Q: What is the target, and where does the binder sit?

A: It is an AraC effector-binding domain-containing protein from Caulobacter, or possibly one domain of it. An 81-residue minibinder uses mainly its first and third helices to cover a site that mixes hydrophobic and charged side chains.

Q: Here is the target sequence: MTHSAHPPPALTGEPRIEQSPPLRLVGLARDYALDDPGMLAALPRQWAEFAPRMLGLAHQGTLVAFGVALPTNDPSRLRYMAAVPASPGPQPEDLEVLDLPAGSYLVHPHLGHVSTLYRTVEGACAGLEAPAGKPGFLEYYGPGFDPETGLGDLEVWTPLEDQR

And here is the starting binder: MKKNFDYALLHLVIYASIDEVKELEDEELLEKWREIMKAFKEADGDKDKYKKVRKALRELFERIDEKIEELLEEEEEEEEE

Predicted complex (target, then binder):
């Protein structure tokens, strides 16, 4: 332990560019007013409501999840989707399906507890302009994420424009 | 969409940081947080003022991280037996 000269460990790892195949996500989407202080408590409740559905929807052998931030037609609101990659076949009628085309993403690893993931979101989005018509960001919860500890396999994905 | 998303994201991030600040029970951090939220609302989409708000928010994060490290080191010392 050194008190004086060393900065705190980085919360966000070095970003990388990744190519993603098309993603079909199924999940529970909700709209939130951005000026409502209760919105932050509502996000964990949204995940808690979705959680019992996740195991029945997930691909065998791997459980990953995405939190997707989408703009709405109302600039004072945010649409957030708690989702998993869709299994083949029909999806429940009471859930939403989001199809994301193949594309490039800037991926920021998050090295801290999930409660600080919002900081990686801030850093990732402040560094790049989100392309019109695409998600503002995706939170990725990978197979090594442990909900009991809140650690492991956390990433923030921000979409990039494809070059021609 | 750019203005709306930048506003929404910064608003969300400032609100989310309150949970970390409250957990630390540090009144100086809480007062800094209140100043940041006030400055954010007064900026009202002005990009130059947003830059100042982001800088202040990053400084708050640094102070939060330093406090967390101190508390974790104290907990590790208390748990050694």
């Amino acid at each position: 332990m050194t008190h004086s000269a060393h900065p705190p460990p980085a919360l966000t790892g070095e970003p990388r560019i990744e190519q993603s195949p098309p993603l079909r996500l199924v999940g529970l989407a909700r709209d939130y007013a951005l000026d409502d202080p209760g919105m932050l408590a509502a996000l964990p409740r949204q995940w808690a409501e979705f959680a019992p559905r996740m195991l029945g929807l997930a691909h065998q052998g791997t459980l990953v999840a995405f939190g997707v931030a989408l703009p709405t037609n109302d600039p004072s609101r945010l649409r957030y989707m708690a989702a998993v990659p869709a299994s083949p076949g029909p999806q429940p009628e009471d859930l939403e399906v989001l199809d994301l085309p193949a594309g490039s993403y800037l991926v920021h690893p998050h090295l801290g507890h999930v409660s600080t993931l919002y900081r990686t979101v801030e850093g990732a989005c402040a560094g790049l302009e989100a392309p019109a018509g695409k998600p503002g960001f995706l939170e990725y919860y990978g197979p090594g994420f442990d909900p009991e500890t809140g650690l492991g396999d956390l990433e923030v994905w921000t979409p990039l424009e494809d070059q021609r | 969409m750019k203005k709306n998303f930048d506003y929404a994201l910064l608003h969300l991030v400032i609100y989310a940081s309150i949970d970390e600040v409250k957990e630390l029970e540090d009144e100086e951090l809480l007062e800094k947080w209140r100043e940041i939220m006030k400055a954010f609302k007064e900026a009202d989409g002005d990009k130059d003022k947003y830059k100042k708000v982001r800088k202040a928010l990053r400084e708050l994060f640094e102070r939060i991280d330093e406090k967390i490290e101190e508390l974790l080191e104290e907990e590790e010392e208390e748990e050694e037996e």

How are changes to the binder judged?

A: Each design is compared with the reference, the best one so far. All structures and outcomes here are predictions, and none rests on a binding measurement.

Q: In the binder, Asn4 touches target Pro75, and Phe5 touches target Gly136 and Phe137. What do N4G and F5W do?

A: The calculation strongly favors the pair, and both enter the reference. Gly4 only grazes Pro75, while Trp5 keeps the old ring's partners and adds target Ala69, Pro71, Leu78, Glu129 and Ala130. The larger indole probably fills this mostly nonpolar patch better, though the two changes are not separated here.

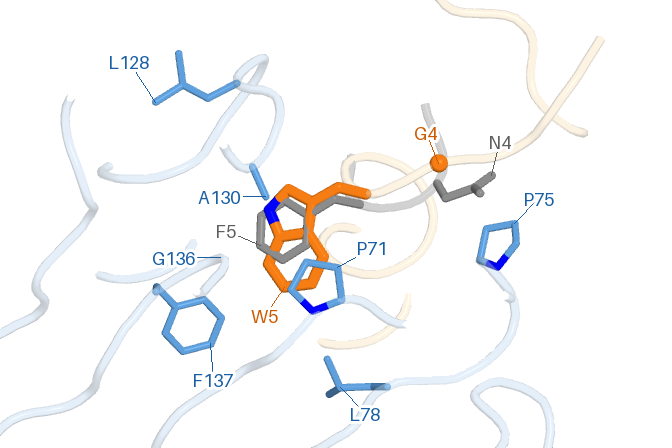
N4G and F5W, with old side chains gray, new ones orange and target residues blue, including Pro71, Pro75, Leu78 and Phe137. Here and below, any dashes link polar atoms that lie close in one sampled model; the description keeps to bonds found in a majority of the models.

Q: What about A8Y with H11K? Ala8 hardly reaches the target, while His11 contacts target Leu34 and Asp35 and hydrogen-bonds to the Leu34 backbone.

A: This design is more likely to bind, by the model, and becomes the reference. Tyr8 lies against target Leu34, Asp35, Pro75 and Ser76, while Lys11 keeps only Asp35. A ring spanning two target loops may outweigh the lost hydrogen bond.

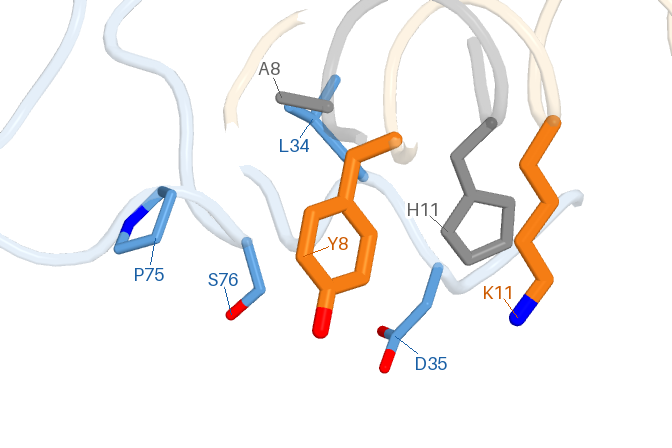
A8Y and H11K beside target Leu34, Asp35, Pro75 and Ser76.

Q: Ala16 sits against target Leu40 and Tyr118. How does A16Y fare?

A: It is predicted to be highly deleterious. Tyr16 retains only Tyr118, and the binder shifts, suggesting too little room for a ring.

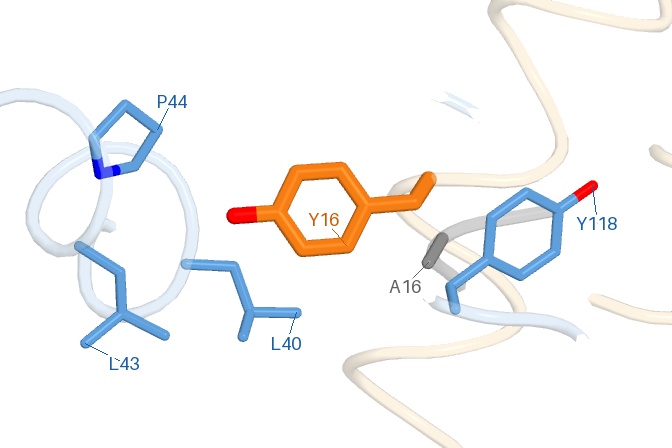
A16Y with target Leu40, Leu43, Pro44 and Tyr118.

Q: Trp5 now contacts target Pro71, Leu78, Glu129, Ala130, Gly136 and Phe137. What happens with W5F?

A: The reversal is disfavored. Phe5 reaches target Leu34, Leu78 and Phe137 but gives up the rest. This isolates a contribution from tryptophan, probably through its broader surface.

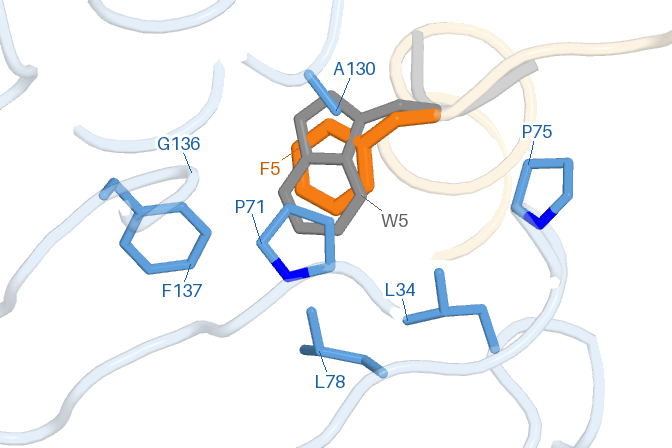
W5F among target Leu34, Pro71, Leu78 and Phe137.

Q: And K3S with D65F? Lys3 skims target Pro75, while Asp65 touches target Pro8 and forms a salt bridge with target Arg119.

A: The model makes binding much less likely and cannot place the binder reliably. Losing the salt bridge is a plausible cause, but neither change is examined alone.

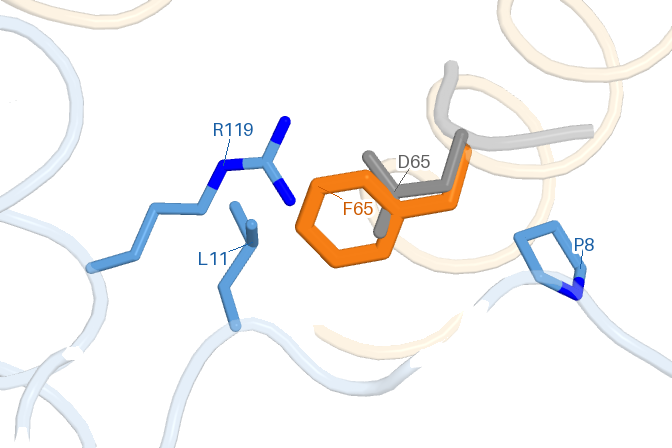
D65F laid onto the reference pose, near target Pro8, Leu11 and Arg119.

Q: Leu9 rests on target Val121, Cys125 and Phe137, and Ile64 scarcely meets target Arg119. What comes of L9F with I64N?

A: Together they are strongly disfavored. Phe9 trades Phe137 for target Glu122, and Asn64 stays marginal. Binder Trp5 loses target Gly136 and Phe137, and binder Asp6 loses its hydrogen bond to target Gly127, so the new ring may be displacing its neighbors.

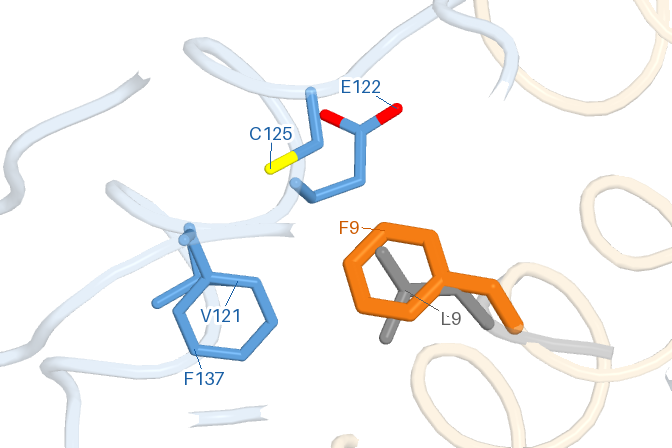
L9F against target Val121, Glu122, Cys125 and Phe137.

Q: Glu20 lies against target Tyr118, hydrogen-bonds to it and pairs with target Arg119. What does E20I do?

A: The predicted effect is severely deleterious, with no dependable binding arrangement. Isoleucine can supply neither the hydrogen bond nor the charge, which likely explains it.

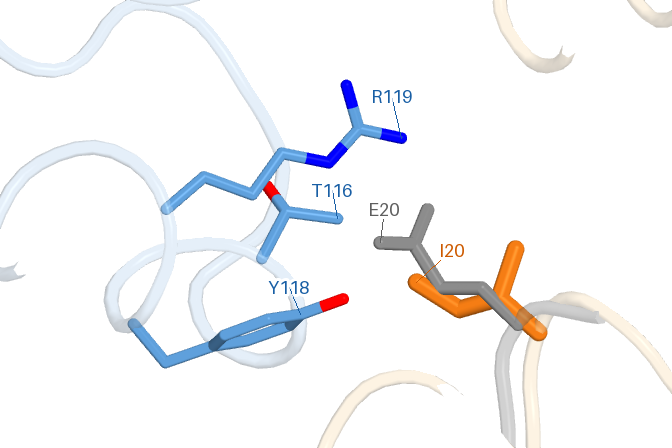
E20I overlaid on the reference pose, with target Thr116, Tyr118 and Arg119.

Q: Binder Phe61 also leans on target Tyr118 and Arg119. How about F61W?

A: By the model, this design is far less likely to bind. Its placement is uncertain, so contacts offer no explanation, though the indole may be too bulky here.

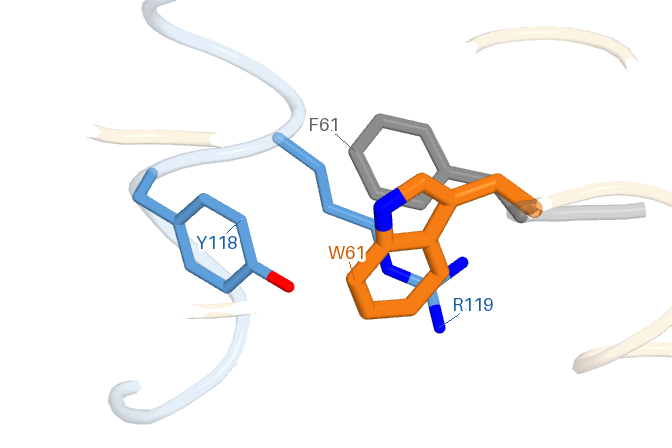
F61W laid onto the reference pose, beside target Tyr118 and Arg119.

Q: What if E20Y replaces the glutamate that engages those same target residues?

A: The calculation strongly disfavors it and settles on no trustworthy complex. Tyrosine can hydrogen-bond, but apparently cannot stand in for a carboxylate.

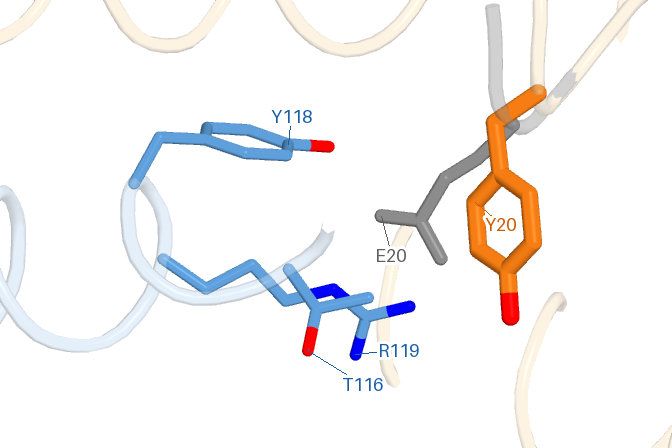
E20Y superimposed on the reference pose, near target Tyr118 and Arg119.

Q: Tyr8 spans the target loops carrying Leu34 and Pro75, and Ala16 meets target Leu40 and Tyr118. What about Y8A with A16M?

A: A large deleterious effect is predicted. Ala8 hardly reaches either loop, and Met16 keeps only Tyr118. Lost packing at one position and crowding at the other could both contribute.

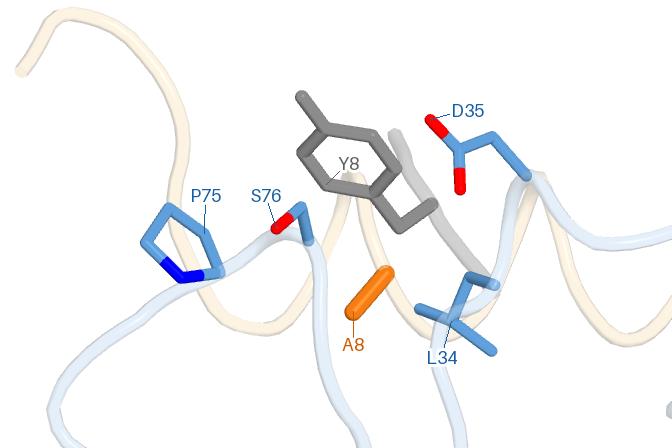
Y8A with target Leu34, Asp35, Pro75 and Ser76.

Q: And E20F, at the glutamate facing target Tyr118 and Arg119?

A: It is heavily disfavored, and the model finds no convincing placement. Any ring packing seemingly fails to replace the polar interactions.

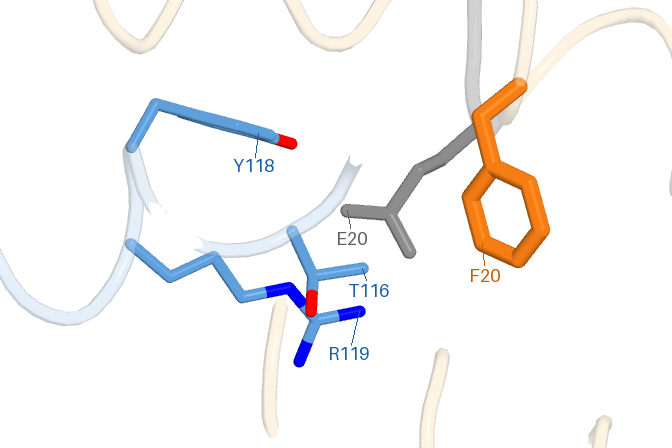
E20F laid onto the reference pose, facing target Tyr118 and Arg119.

Q: Arg54 forms a salt bridge with target Glu122 and touches target Ala126, while Glu66 touches target Pro8. How do R54M and E66D fare?

A: Predicted binding becomes much less likely, with no reliable pose. Methionine cannot pair with Glu122, a possible cause, although E66D may share responsibility.

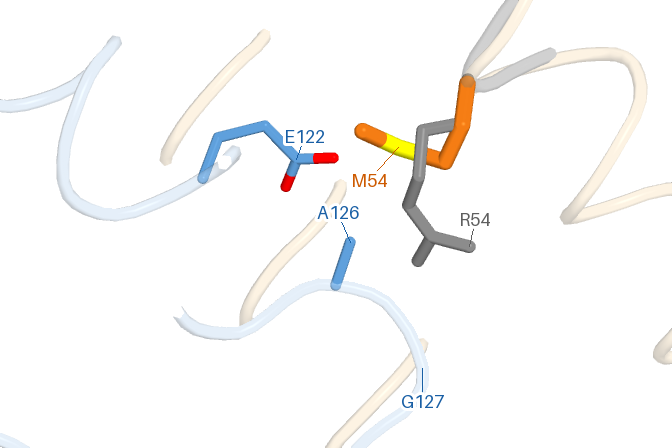
R54M overlaid on the reference pose, near target Glu122, Ala126 and Gly127.

Q: What does R54I alone do to that partner of target Glu122?

A: It is strongly disfavored, and the binder's position is again unresolved. This single change shows that the prediction depends on Arg54, probably for its charge and reach.

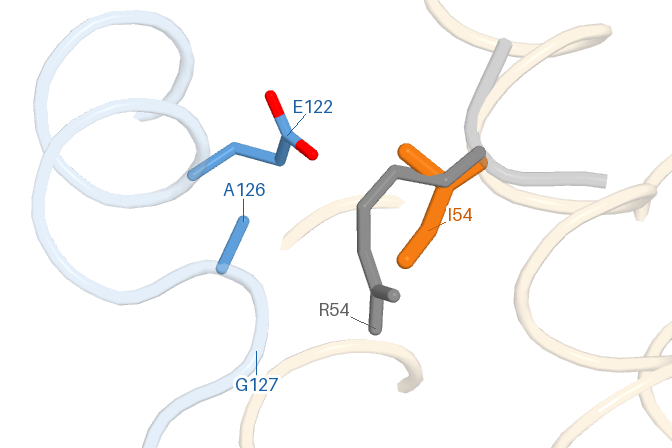
R54I with target Glu122, Ala126 and Gly127.

Q: E20D shortens the acid that contacts target Tyr118 and Arg119. What follows?

A: It is predicted to be very deleterious. Asp20 keeps the hydrogen bond to Tyr118 but loses the packing and the salt bridge. Taken with the other replacements, this suggests the position needs both length and negative charge.

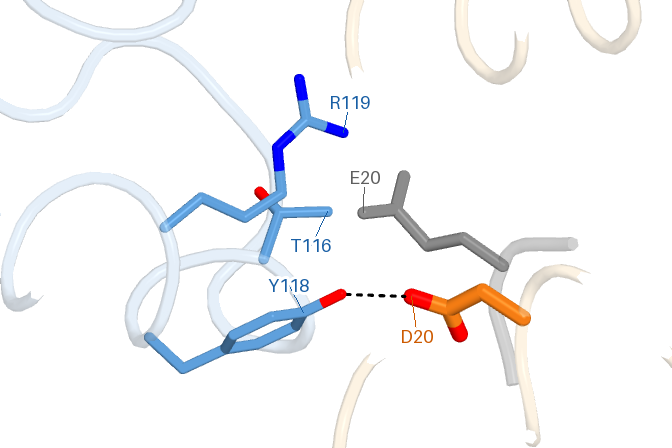
E20D beside target Thr116, Tyr118 and Arg119.

Q: Tyr15 rests against target Pro37. What is the verdict on Y15L?

A: The change is predicted to be beneficial and joins the reference. Leu15 only brushes target Leu40, so the contacts do not explain the gain. Leucine's greater tendency to form helices is one possibility.

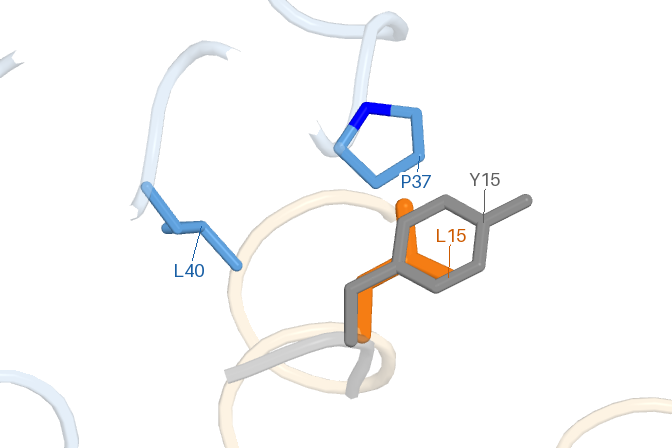
Y15L near target Pro37 and Leu40.

Q: What about D6E with L72M? Asp6 hydrogen-bonds to the backbone of target Gly127, close to the like charge of target Glu129, and Leu72 has no consistent target partner.

A: The calculation disfavors this design. Glu6 still touches Gly127 and remains near Glu129, but its hydrogen bond is gone, as is one from binder Trp5 to Glu129. Met72 gains no lasting contact. The longer acid may fit this loop poorly.

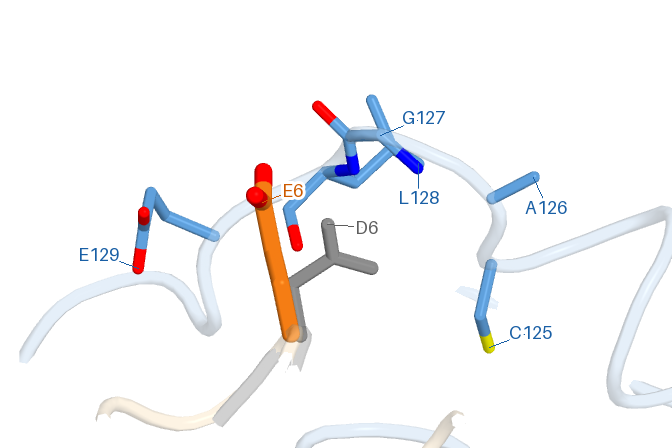
D6E beside target Cys125 through Glu129.

Q: And D6E alone, at that hydrogen bond to target Gly127?

A: Binding is again less likely, by the model. The same hydrogen bonds disappear, so L72M is not needed for the loss. Glu6 is no longer close to Glu129's charge, which points to geometry more than repulsion.

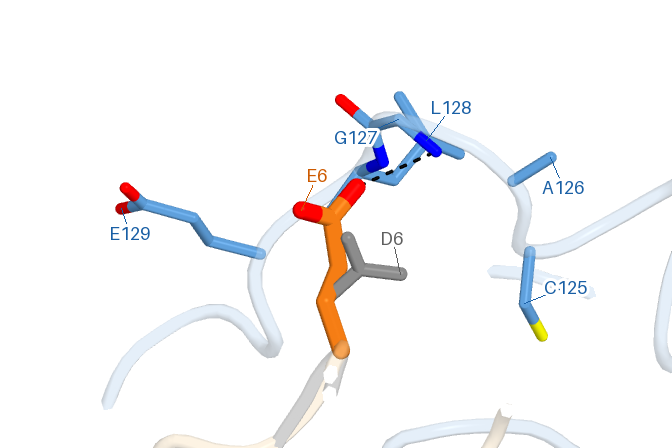
D6E with target Gly127, Leu128 and Glu129.

Q: Which design is best overall?

A: The one carrying N4G, F5W, A8Y, H11K and Y15L. By the model, it is far more likely to bind than the start, and its interface is predicted with confidence.

Its sequence is: MKKGWDYYLLKLVILASIDEVKELEDEELLEKWREIMKAFKEADGDKDKYKKVRKALRELFERIDEKIEELLEEEEEEEEE

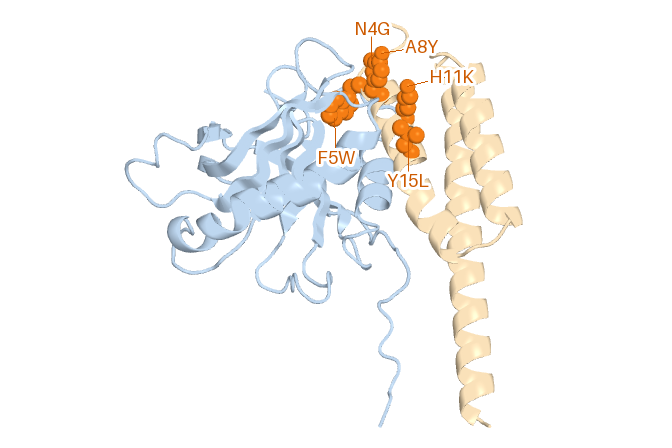
The final complex, with the target pale blue, the binder pale orange and side chains that differ from the start as orange spheres.

Q: What does this target want from a binder?

A: The predictions favor large aromatics early in the first helix: Trp5 on the patch around target Pro71, Leu78 and Phe137, and probably Tyr8 across the target's Leu34 and Pro75 loops, though it is never changed alone. Leucine is preferred to tyrosine at binder position 15.

They also favor well-placed polar groups: Glu20 for target Tyr118 and Arg119, Arg54 for target Glu122, the short Asp6 for the backbone of target Gly127 and, less certainly, Asp65 for target Arg119. They disfavor neutralizing Glu20 or Arg54, altering the length of the acid at binder position 6 or 20, and adding bulk at binder Ala16, Phe61 or possibly Leu9.